# Side-chain changes in a minibinder for an Asticcacaulis lipoprotein

The starting design is an 86-residue helical minibinder that meets its target, a lipoprotein from Asticcacaulis, mainly through helices 1 and 3.

Target sequence: MQVRLGLGFFKRVAAAAAMLTLSACNMFPVGPDLAKAPTPFGNAAQVDIANADEGMDVQIRHTPDGDRITLTYPMLGKKPYEGDVTYHAIDGTAAETNWLIAANVFQSADRSVYAILKYPKGTTFAPGSETEGSIMMVTCVMRMPSEAEIEAKYNADDNATEEEQSEMLASALGDIMGGCDFNTIEEVHAFGPKVLAAAQEEADINAKVPASRQEDNYEWKPVTITVP

Starting binder: MVKEILLTLLKIEETKKLSQEAADFLFEAAEKVRKIKPEAAIMLLQVFLKGIRRAAYYNPDDNPELIKKSEERAKKLIEEIKEEMQ

Modelled complex:
């Protein structure tokens, strides 16, 4: 059912969408485009990475002219998000190769979102091959500051008004929850391993807690990597 | 006040436990912040809930009734504050 929006129109829709995406704690950090680097695909003339999930569709296409992503989130609207993709190697495991990818889906040179792509170590992308892998959107990772960091930054707040203290608190809590806009490529590269570690901890916790305490924001989505 | 809130949250994360004293302090702080900047109060309660979740996972036998009641209270308060902001 398409809701006819007689609600005073797009500002109310934008506020509702913002509450879905922003008020639920900034789930998708944004930051700079990553510098171009060699792709994981070697000499392949075309590679397609795809899943088709009821909640989200991901398609990435590699060609000699560049790499493009199409993301579809039906719950946020019917137009796909599209953009350029770059790849950056990050540490893997004995069994898996991992890549941090940046997707410039907001059509702004400094506003990329990030994901991690993984697939079996030793995978070659020979013509005609098909490889099963996984992709996970990077979300912000909760990070508590150390006692020393708290003391250094918040020791002399007696001169601040209640409004200023509340704003300081919101900023600090945003950093803890990973209100994590990145300013540099080095920050993004350092974050990948933290996301992987957080995803493993969440998987372990989800296996042992009641459904009411389970969280889904670190879910690996299956993809098929196809080389024509 | 900011420092004390952050140190309390840090202690919960470091110990993976929740004391009655810490819970009382954080709920009092959330109610105070709610009157000034309700979105900050929501964020405080969300970080508190994540600490509660980890405490329950790593130390399930430590103050389980306090954990349960604090979780229920924090979730309810978040929803109340969200309704007030509309």

Binder helix 1 lies against the target's M144, I150, Y154 and L169. Helix 3 runs from the target's nonpolar L173, I176 and M177 to its charged E201, R213 and E215. All structures and binding outcomes here come from computer prediction, not laboratory measurement.

Each round alters the template, meaning the best design so far. Changes always name binder residues.

## Round 1: L44V and A56N

In helix 3, L44 grazes the target's L173 and A56 grazes its R213. What do valine and asparagine do here?

Result: Predicted binding is about the same, so the starting design remains the template. V44 packs against the target's L169 and L173, while N56 stays peripheral.

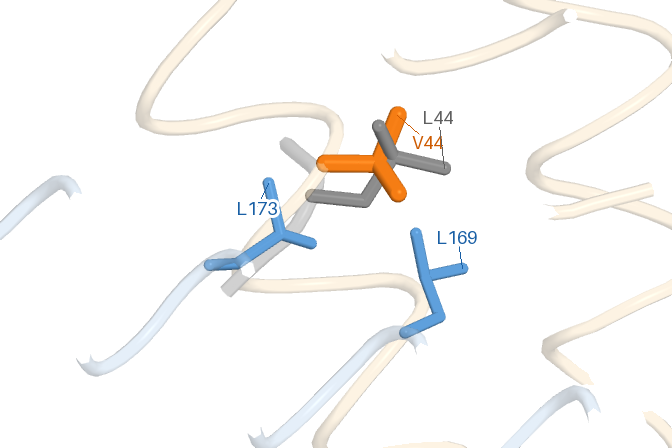
L44V beside target L169 and L173, with the old side chain gray, the new one orange and target residues blue. Dashes in these pictures mark polar contacts in a single prediction; some don't hold up in repeat predictions, and the text doesn't count them.

## Round 2: V33I and K37N

V33 in helix 2 touches the target's L169. Loop residue K37 lies against target S166 and A170 and forms a salt bridge with E167. How do isoleucine and asparagine compare?

Result: The variant scores level with the template, which stays. I33 keeps its contact and N37 hydrogen-bonds to target S166, so the salt bridge appears replaceable.

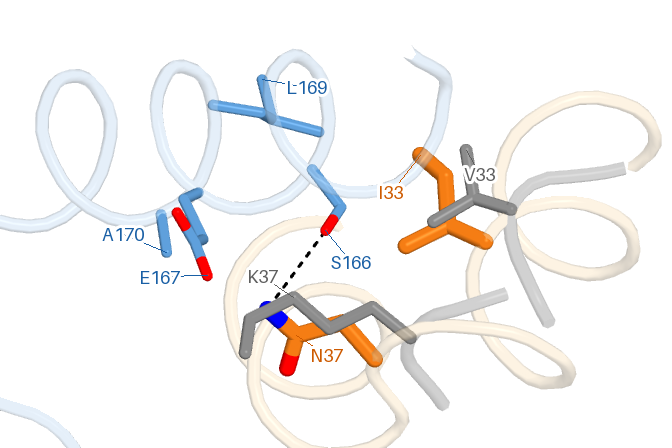
K37N and V33I with target S166, E167, L169 and A170.

## Round 3: L6K and R53Q

L6 in helix 1 rests on the target's I150, Y154 and A172. R53 in helix 3 touches target I205 and E215 and hydrogen-bonds to N206 and the R213 backbone. What follows from lysine and glutamine?

Result: The pair is predicted to impair binding and is dropped. The binder shifts, with K6 retaining target I150 and Y154 and hydrogen-bonding to the I176 backbone, while Q53 only packs against R213. A charge in nonpolar surroundings may be costly, but either change could be responsible.

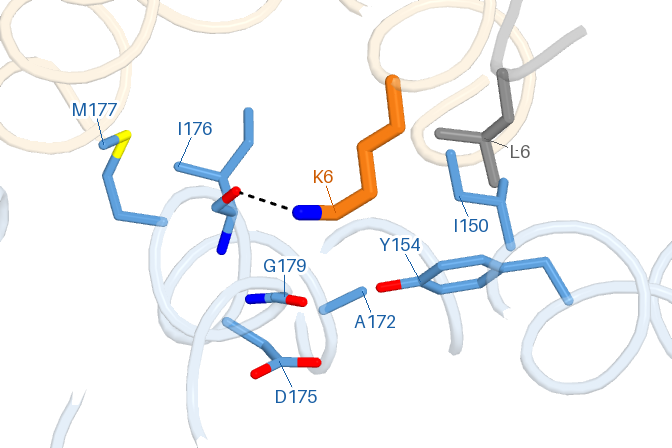
L6K among target residues including I150, Y154, A172 and I176.

## Round 4: V2N and V33F

V2 in helix 1 contacts the target's Y154, Q165 and L169, the last shared with binder V33. How do an amide and an aromatic ring fare?

Result: Predicted binding holds steady, and so does the template. N2 keeps those neighbors and hydrogen-bonds to the target's Q165 backbone, while F33 also reaches S166. Both sites seem tolerant.

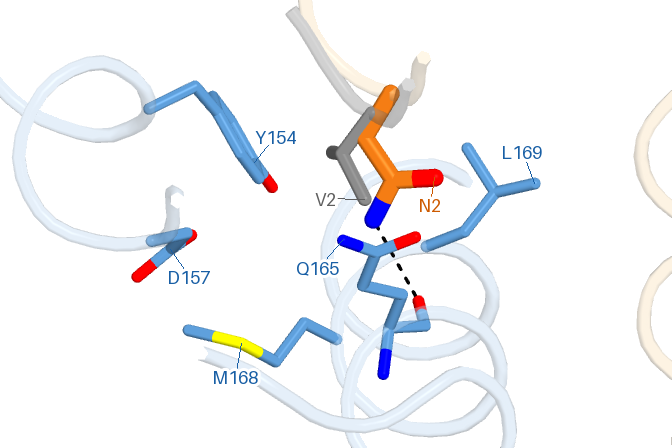
V2N with target Y154, Q165 and L169.

## Round 5: R54W and D62E

R54 in helix 3 forms a salt bridge with the target's E201, while loop residue D62 has no lasting contact. What happens with tryptophan and glutamate?

Result: The variant is predicted to bind about as well and is not adopted. W54 only brushes target E201 and E62 makes no stable contact, suggesting the bridge contributes little here.

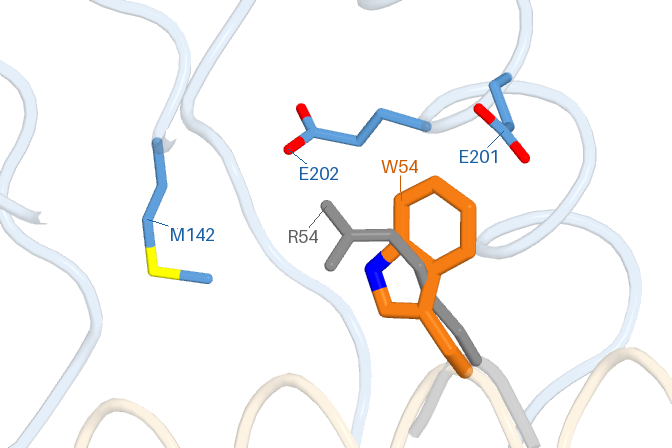
R54W near target M142, E201 and E202.

## Round 6: V2L and E71P

V2 sits against the target's Y154, Q165 and L169, and E71 in helix 4 pairs with its R213. What do leucine and proline bring?

Result: No clear difference in binding is predicted, and the template stays. L2 reaches target M168, while P71 loses R213. Although proline tends to disturb helices, this combination appears tolerated.

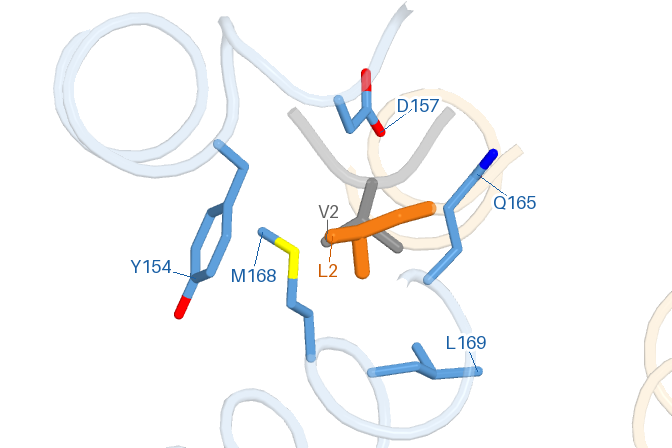
V2L with target Y154, Q165, M168 and L169.

## Round 7: K3R and A40T

K3 in helix 1 forms a salt bridge with the target's E151 and leans on Y154. A40 in helix 3 touches target A170. How do slightly larger side chains fit?

Result: The pair scores alongside the template and is set aside. R3 preserves the charge and the bridge, a likely reason for the tie. T40 adds target L169, while a few contacts elsewhere fade.

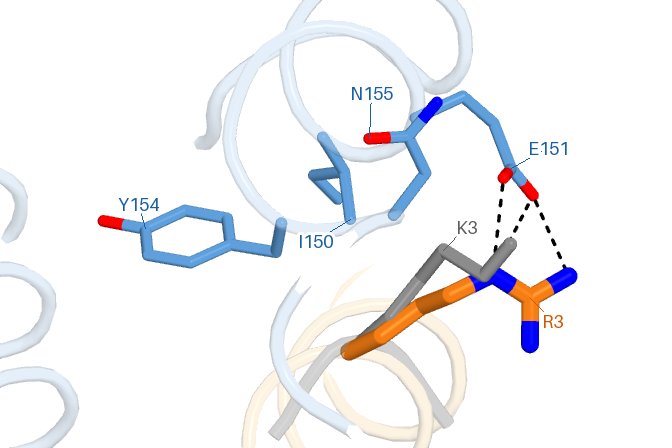
K3R beside target E151 and Y154.

## Round 8: E13D and E71T

E13 in helix 1 lies against the target's M144, and E71 pairs with its R213. What is the effect of shortening both?

Result: Predicted binding is essentially unchanged, leaving the template in place. D13 still reaches target M144. T71 loses R213, again suggesting that this bridge is dispensable in the starting pose.

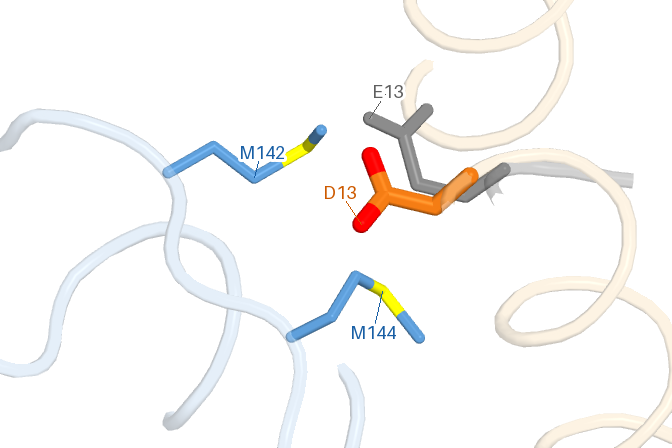
E13D with target M142 and M144.

## Round 9: M1N and K37E

The backbone of terminal M1 hydrogen-bonds to the target's D157, and K37 pairs with its E167. What comes of an asparagine and a charge reversal?

Result: This is another predicted tie, and neither change is kept. N1 loses the hydrogen bond and E37 retains only target S166, so neither original interaction looks essential.

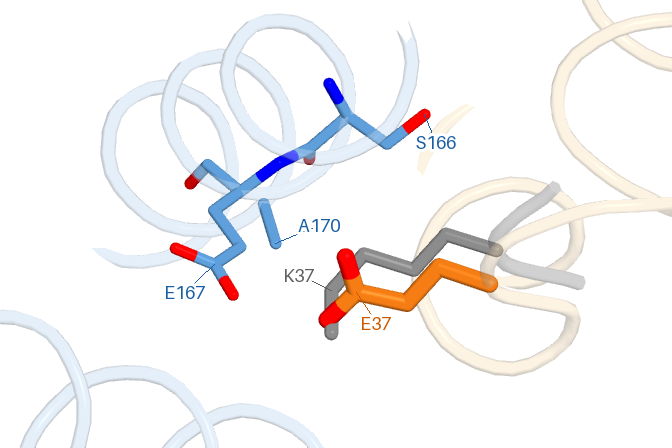
K37E near target S166, E167 and A170.

## Round 10: L6W and E13Y

L6 contacts the target's I150, Y154 and A172, and E13 its M144. How does helix 1 fare with aromatics at both sites?

Result: The pair is predicted to boost binding and becomes the template. The binder settles into a new pose. W6 packs against target M144, P145, I150, Y154, I176 and G179, and hydrogen-bonds to Y154 and the I176 backbone. Y13 covers target V141 and M144.

Tryptophan offers a broad ring and a hydrogen-bond donor, so it plausibly fills this mostly nonpolar site better than leucine. Tyrosine likewise may suit a greasy patch better than glutamate. Their shares of the gain cannot be separated.

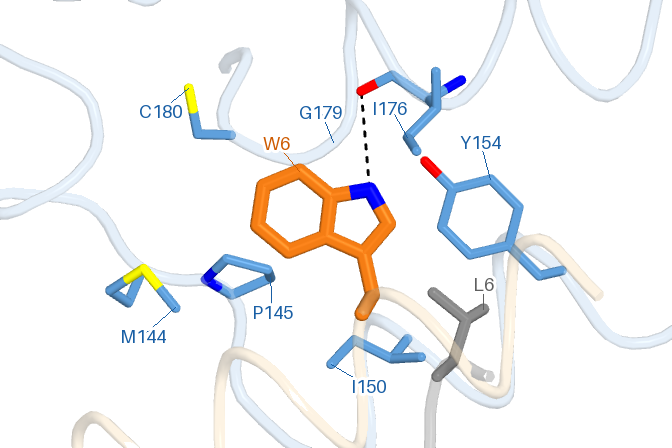
L6W among target M144, P145, I150, Y154, I176, G179 and C180.

## Round 11: I5N and M43Q

In the new pose, I5 in helix 1 skims the target's I176, and M43 in helix 3 packs against its L22 and M177. What do polar amides do here?

Result: The variant scores below the template and is discarded. N5 grazes target L169, and Q43 trades its nonpolar partners for a hydrogen bond to target N26. That bond may not repay the lost packing, though I5N could also contribute.

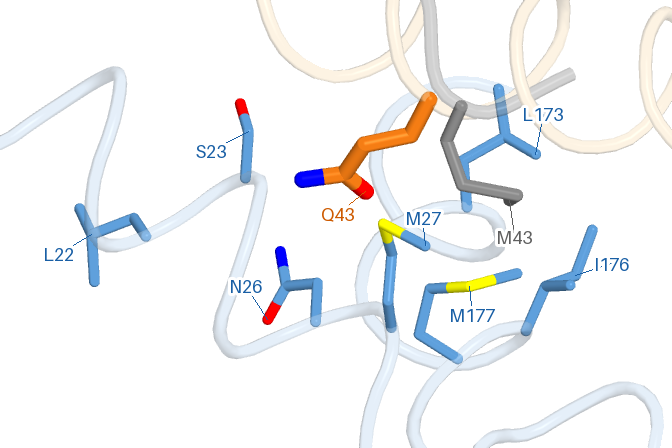
M43Q with target residues including L22, N26 and M177.

## Round 12: K37N and R53I

K37 now touches the target's G174. R53 forms a salt bridge with target E202, hydrogen-bonds to N206 and the R213 backbone, and touches Y218. What happens when both charges go?

Result: Together the changes are predicted to improve binding, and both join the template. N37 only skims the target, and I53 packs against its R213. Binder K50 gains a salt bridge to target E202, and W6 reaches target C180.

Removing arginine may free E202 for K50. Yet glutamine at 53 was part of a poorer pair in the earlier pose, so losing the charge is no general recipe, and K37N may share the credit.

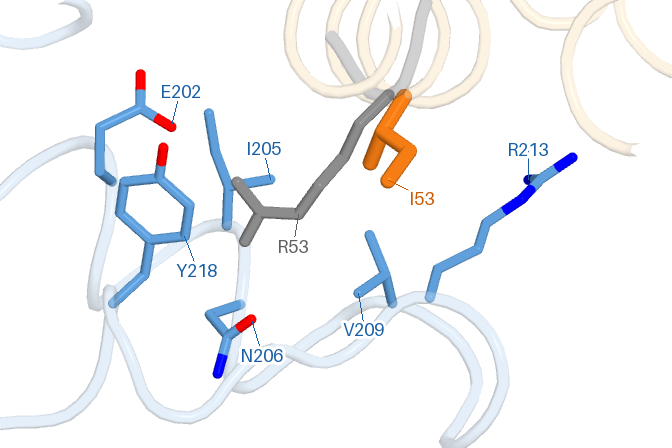
R53I with target E202, N206, R213 and Y218.

## Round 13: W6L and L10N

W6 fills the site around the target's P145, I150 and Y154, and its helix 1 neighbor L10 covers target M144, S146, E147 and I150. How do leucine and asparagine perform?

Result: This variant is predicted to bind far worse, so the template stays. The pose shifts, and L6 returns to its original partners without the hydrogen bond to target I176. N10 covers less surface, despite bonding to the target's P145 backbone. Reduced nonpolar packing at either site could explain the drop.

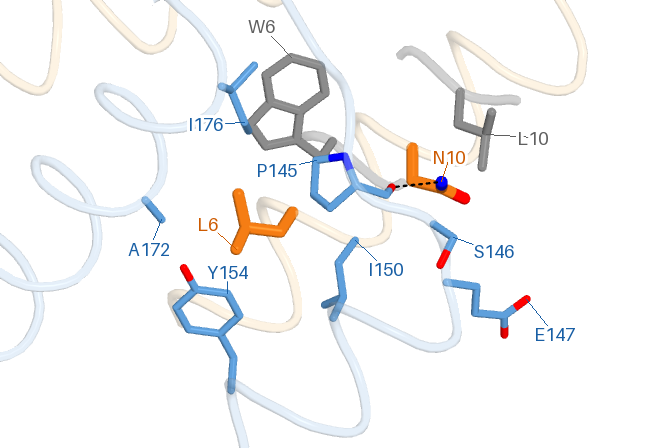
W6L and L10N with target residues including P145, I150, Y154 and I176.

## Round 14: E4L and L7A

In helix 1, E4 has no persistent target contact, while L7 rests on the target's I150. What follows from leucine at 4 and alanine at 7?

Result: The pair is predicted to diminish binding sharply and is dropped. Neither new residue holds a contact, the binder moves, and W6 loses its bond to the target's I176 backbone. L7 may help seat the tryptophan, although E4L cannot be ruled out.

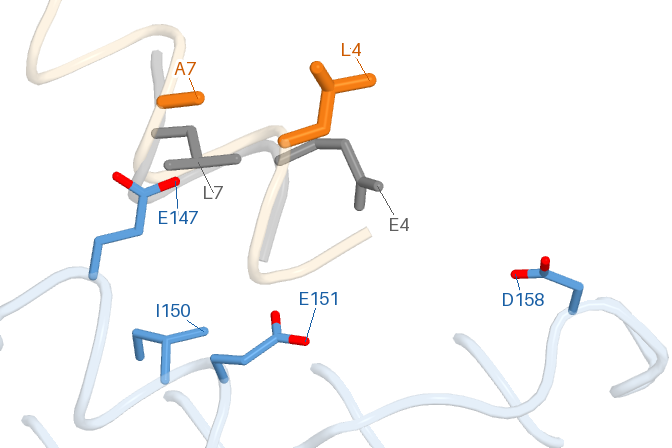
L7A and E4L near target E147, I150, E151 and D158.

## Round 15: K50V and E71H

K50 in helix 3 packs against the target's V141 and Y218 and pairs with E202, while E71 pairs with target R213. How do valine and histidine compare?

Result: The variant scores far below the template and is not kept. In a shifted pose, V50 merely brushes target M27 and H71 has no stable partner. Valine lacks lysine's reach and charge, making K50V the likelier cause, since losing the E71 bridge was tolerated before, albeit in the starting pose.

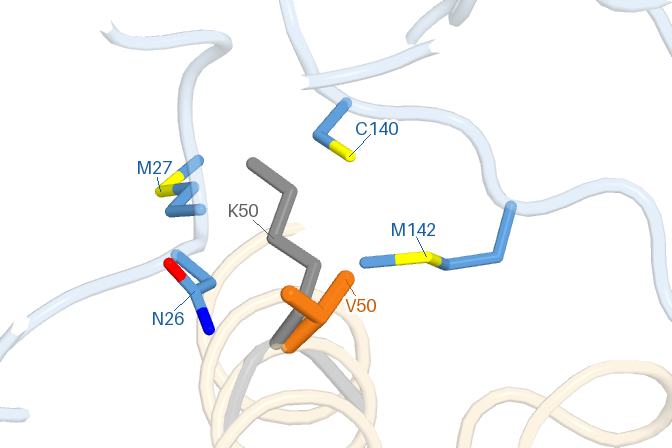
K50V with target N26, M27, C140 and M142, the old binder overlaid on the new pose.

## Round 16: K3R and L49N

K3 now forms salt bridges with the target's E151 and D158 and touches Y154. L49 in helix 3 grazes target E215. What do arginine and asparagine do?

Result: Predicted binding barely moves, and the template is retained. R3 keeps target E151 and Y154 but loses D158, and N49 remains marginal. Either basic residue seems adequate at position 3.

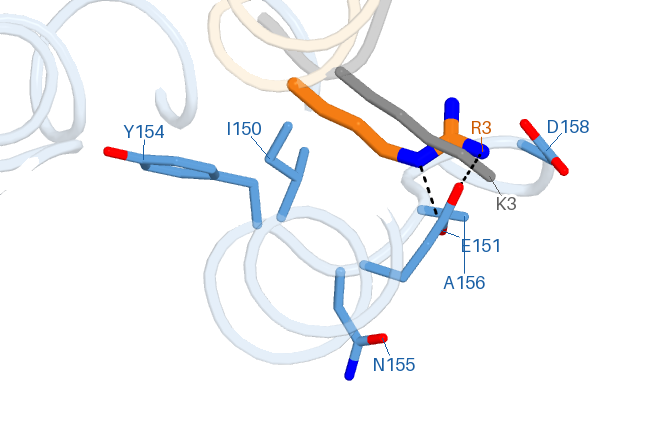
K3R with target E151, Y154, A156 and D158.

## Round 17: K3N and W6V

K3 pairs with the target's E151 and D158, and W6 spans the site from its M144 to C180. What happens with asparagine and valine?

Result: A large loss of binding is predicted, and both changes are discarded. The binder shifts, V6 reaches only target I150, and N3 replaces the salt bridges with a hydrogen bond to E151. Valine probably leaves the site underfilled, consistent with round 13, though the lost charge may matter too.

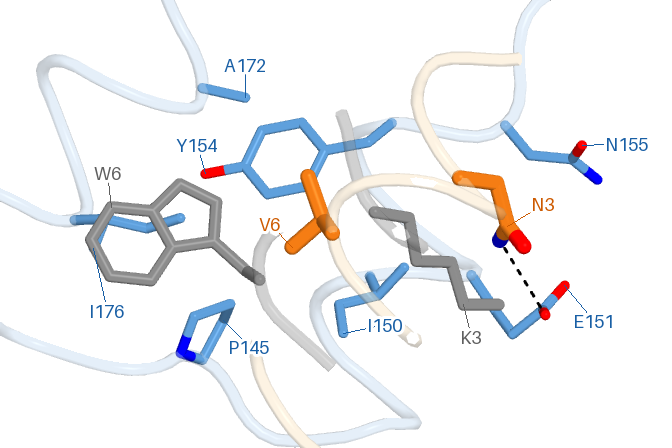
W6V and K3N with target residues including I150, E151, Y154 and I176.

## Round 18: K50Y and Y57M

K50 contacts the target's V141, E202 and Y218. Farther along helix 3, Y57 lies across target I205, K208 and V209. How do tyrosine and methionine fare?

Result: The pair is predicted to impair binding severely, and the template stands. The binder repositions, with Y50 on target T139 and M57 on target M56 and Y73. Like valine, tyrosine cannot form the salt bridge to E202, a plausible shared cause, although losing the Y57 ring may contribute.

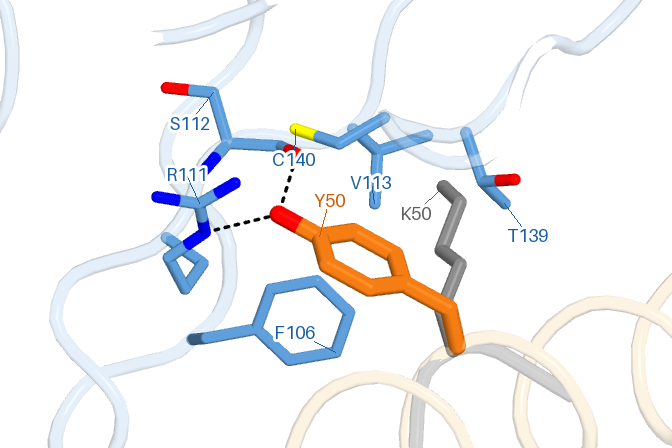
K50Y near target F106, R111, T139 and C140, the old binder overlaid on the new pose.

## What this target wants

The best design is the round 12 template, carrying L6W, E13Y, K37N and R53I. It is predicted to bind far better than the start, with a confidently modelled interface.

Final binder: MVKEIWLTLLKIYETKKLSQEAADFLFEAAEKVRKINPEAAIMLLQVFLKGIIRAAYYNPDDNPELIKKSEERAKKLIEEIKEEMQ

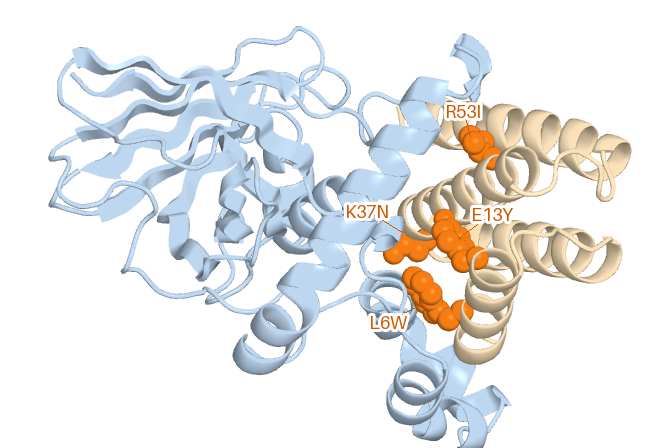
The final complex, with the target pale blue, the binder pale orange and side chains that differ from the start as orange spheres.

Because changes came in pairs, the roles of single residues remain inferences. On binder helix 1, the predictions favor tryptophan at 6, hydrogen-bonded to the target's I176 backbone, with leucines at 7 and 10 against target I150 and tyrosine at 13 over target V141 and M144. Lysine or arginine at 3 suits the target's acidic E151.

On helix 3, they favor methionine at 43 against target M177, lysine at 50 paired with target E202, isoleucine at 53 beside target R213, and tyrosine at 57 across target I205 and V209. Binder positions 2, 33, 37, 54 and 71 look more forgiving, at least in the starting pose.

The predictions argue against shrinking the side chains at binder positions 6, 7 and 10, putting polar residues on the nonpolar patches, or removing the charge at 50.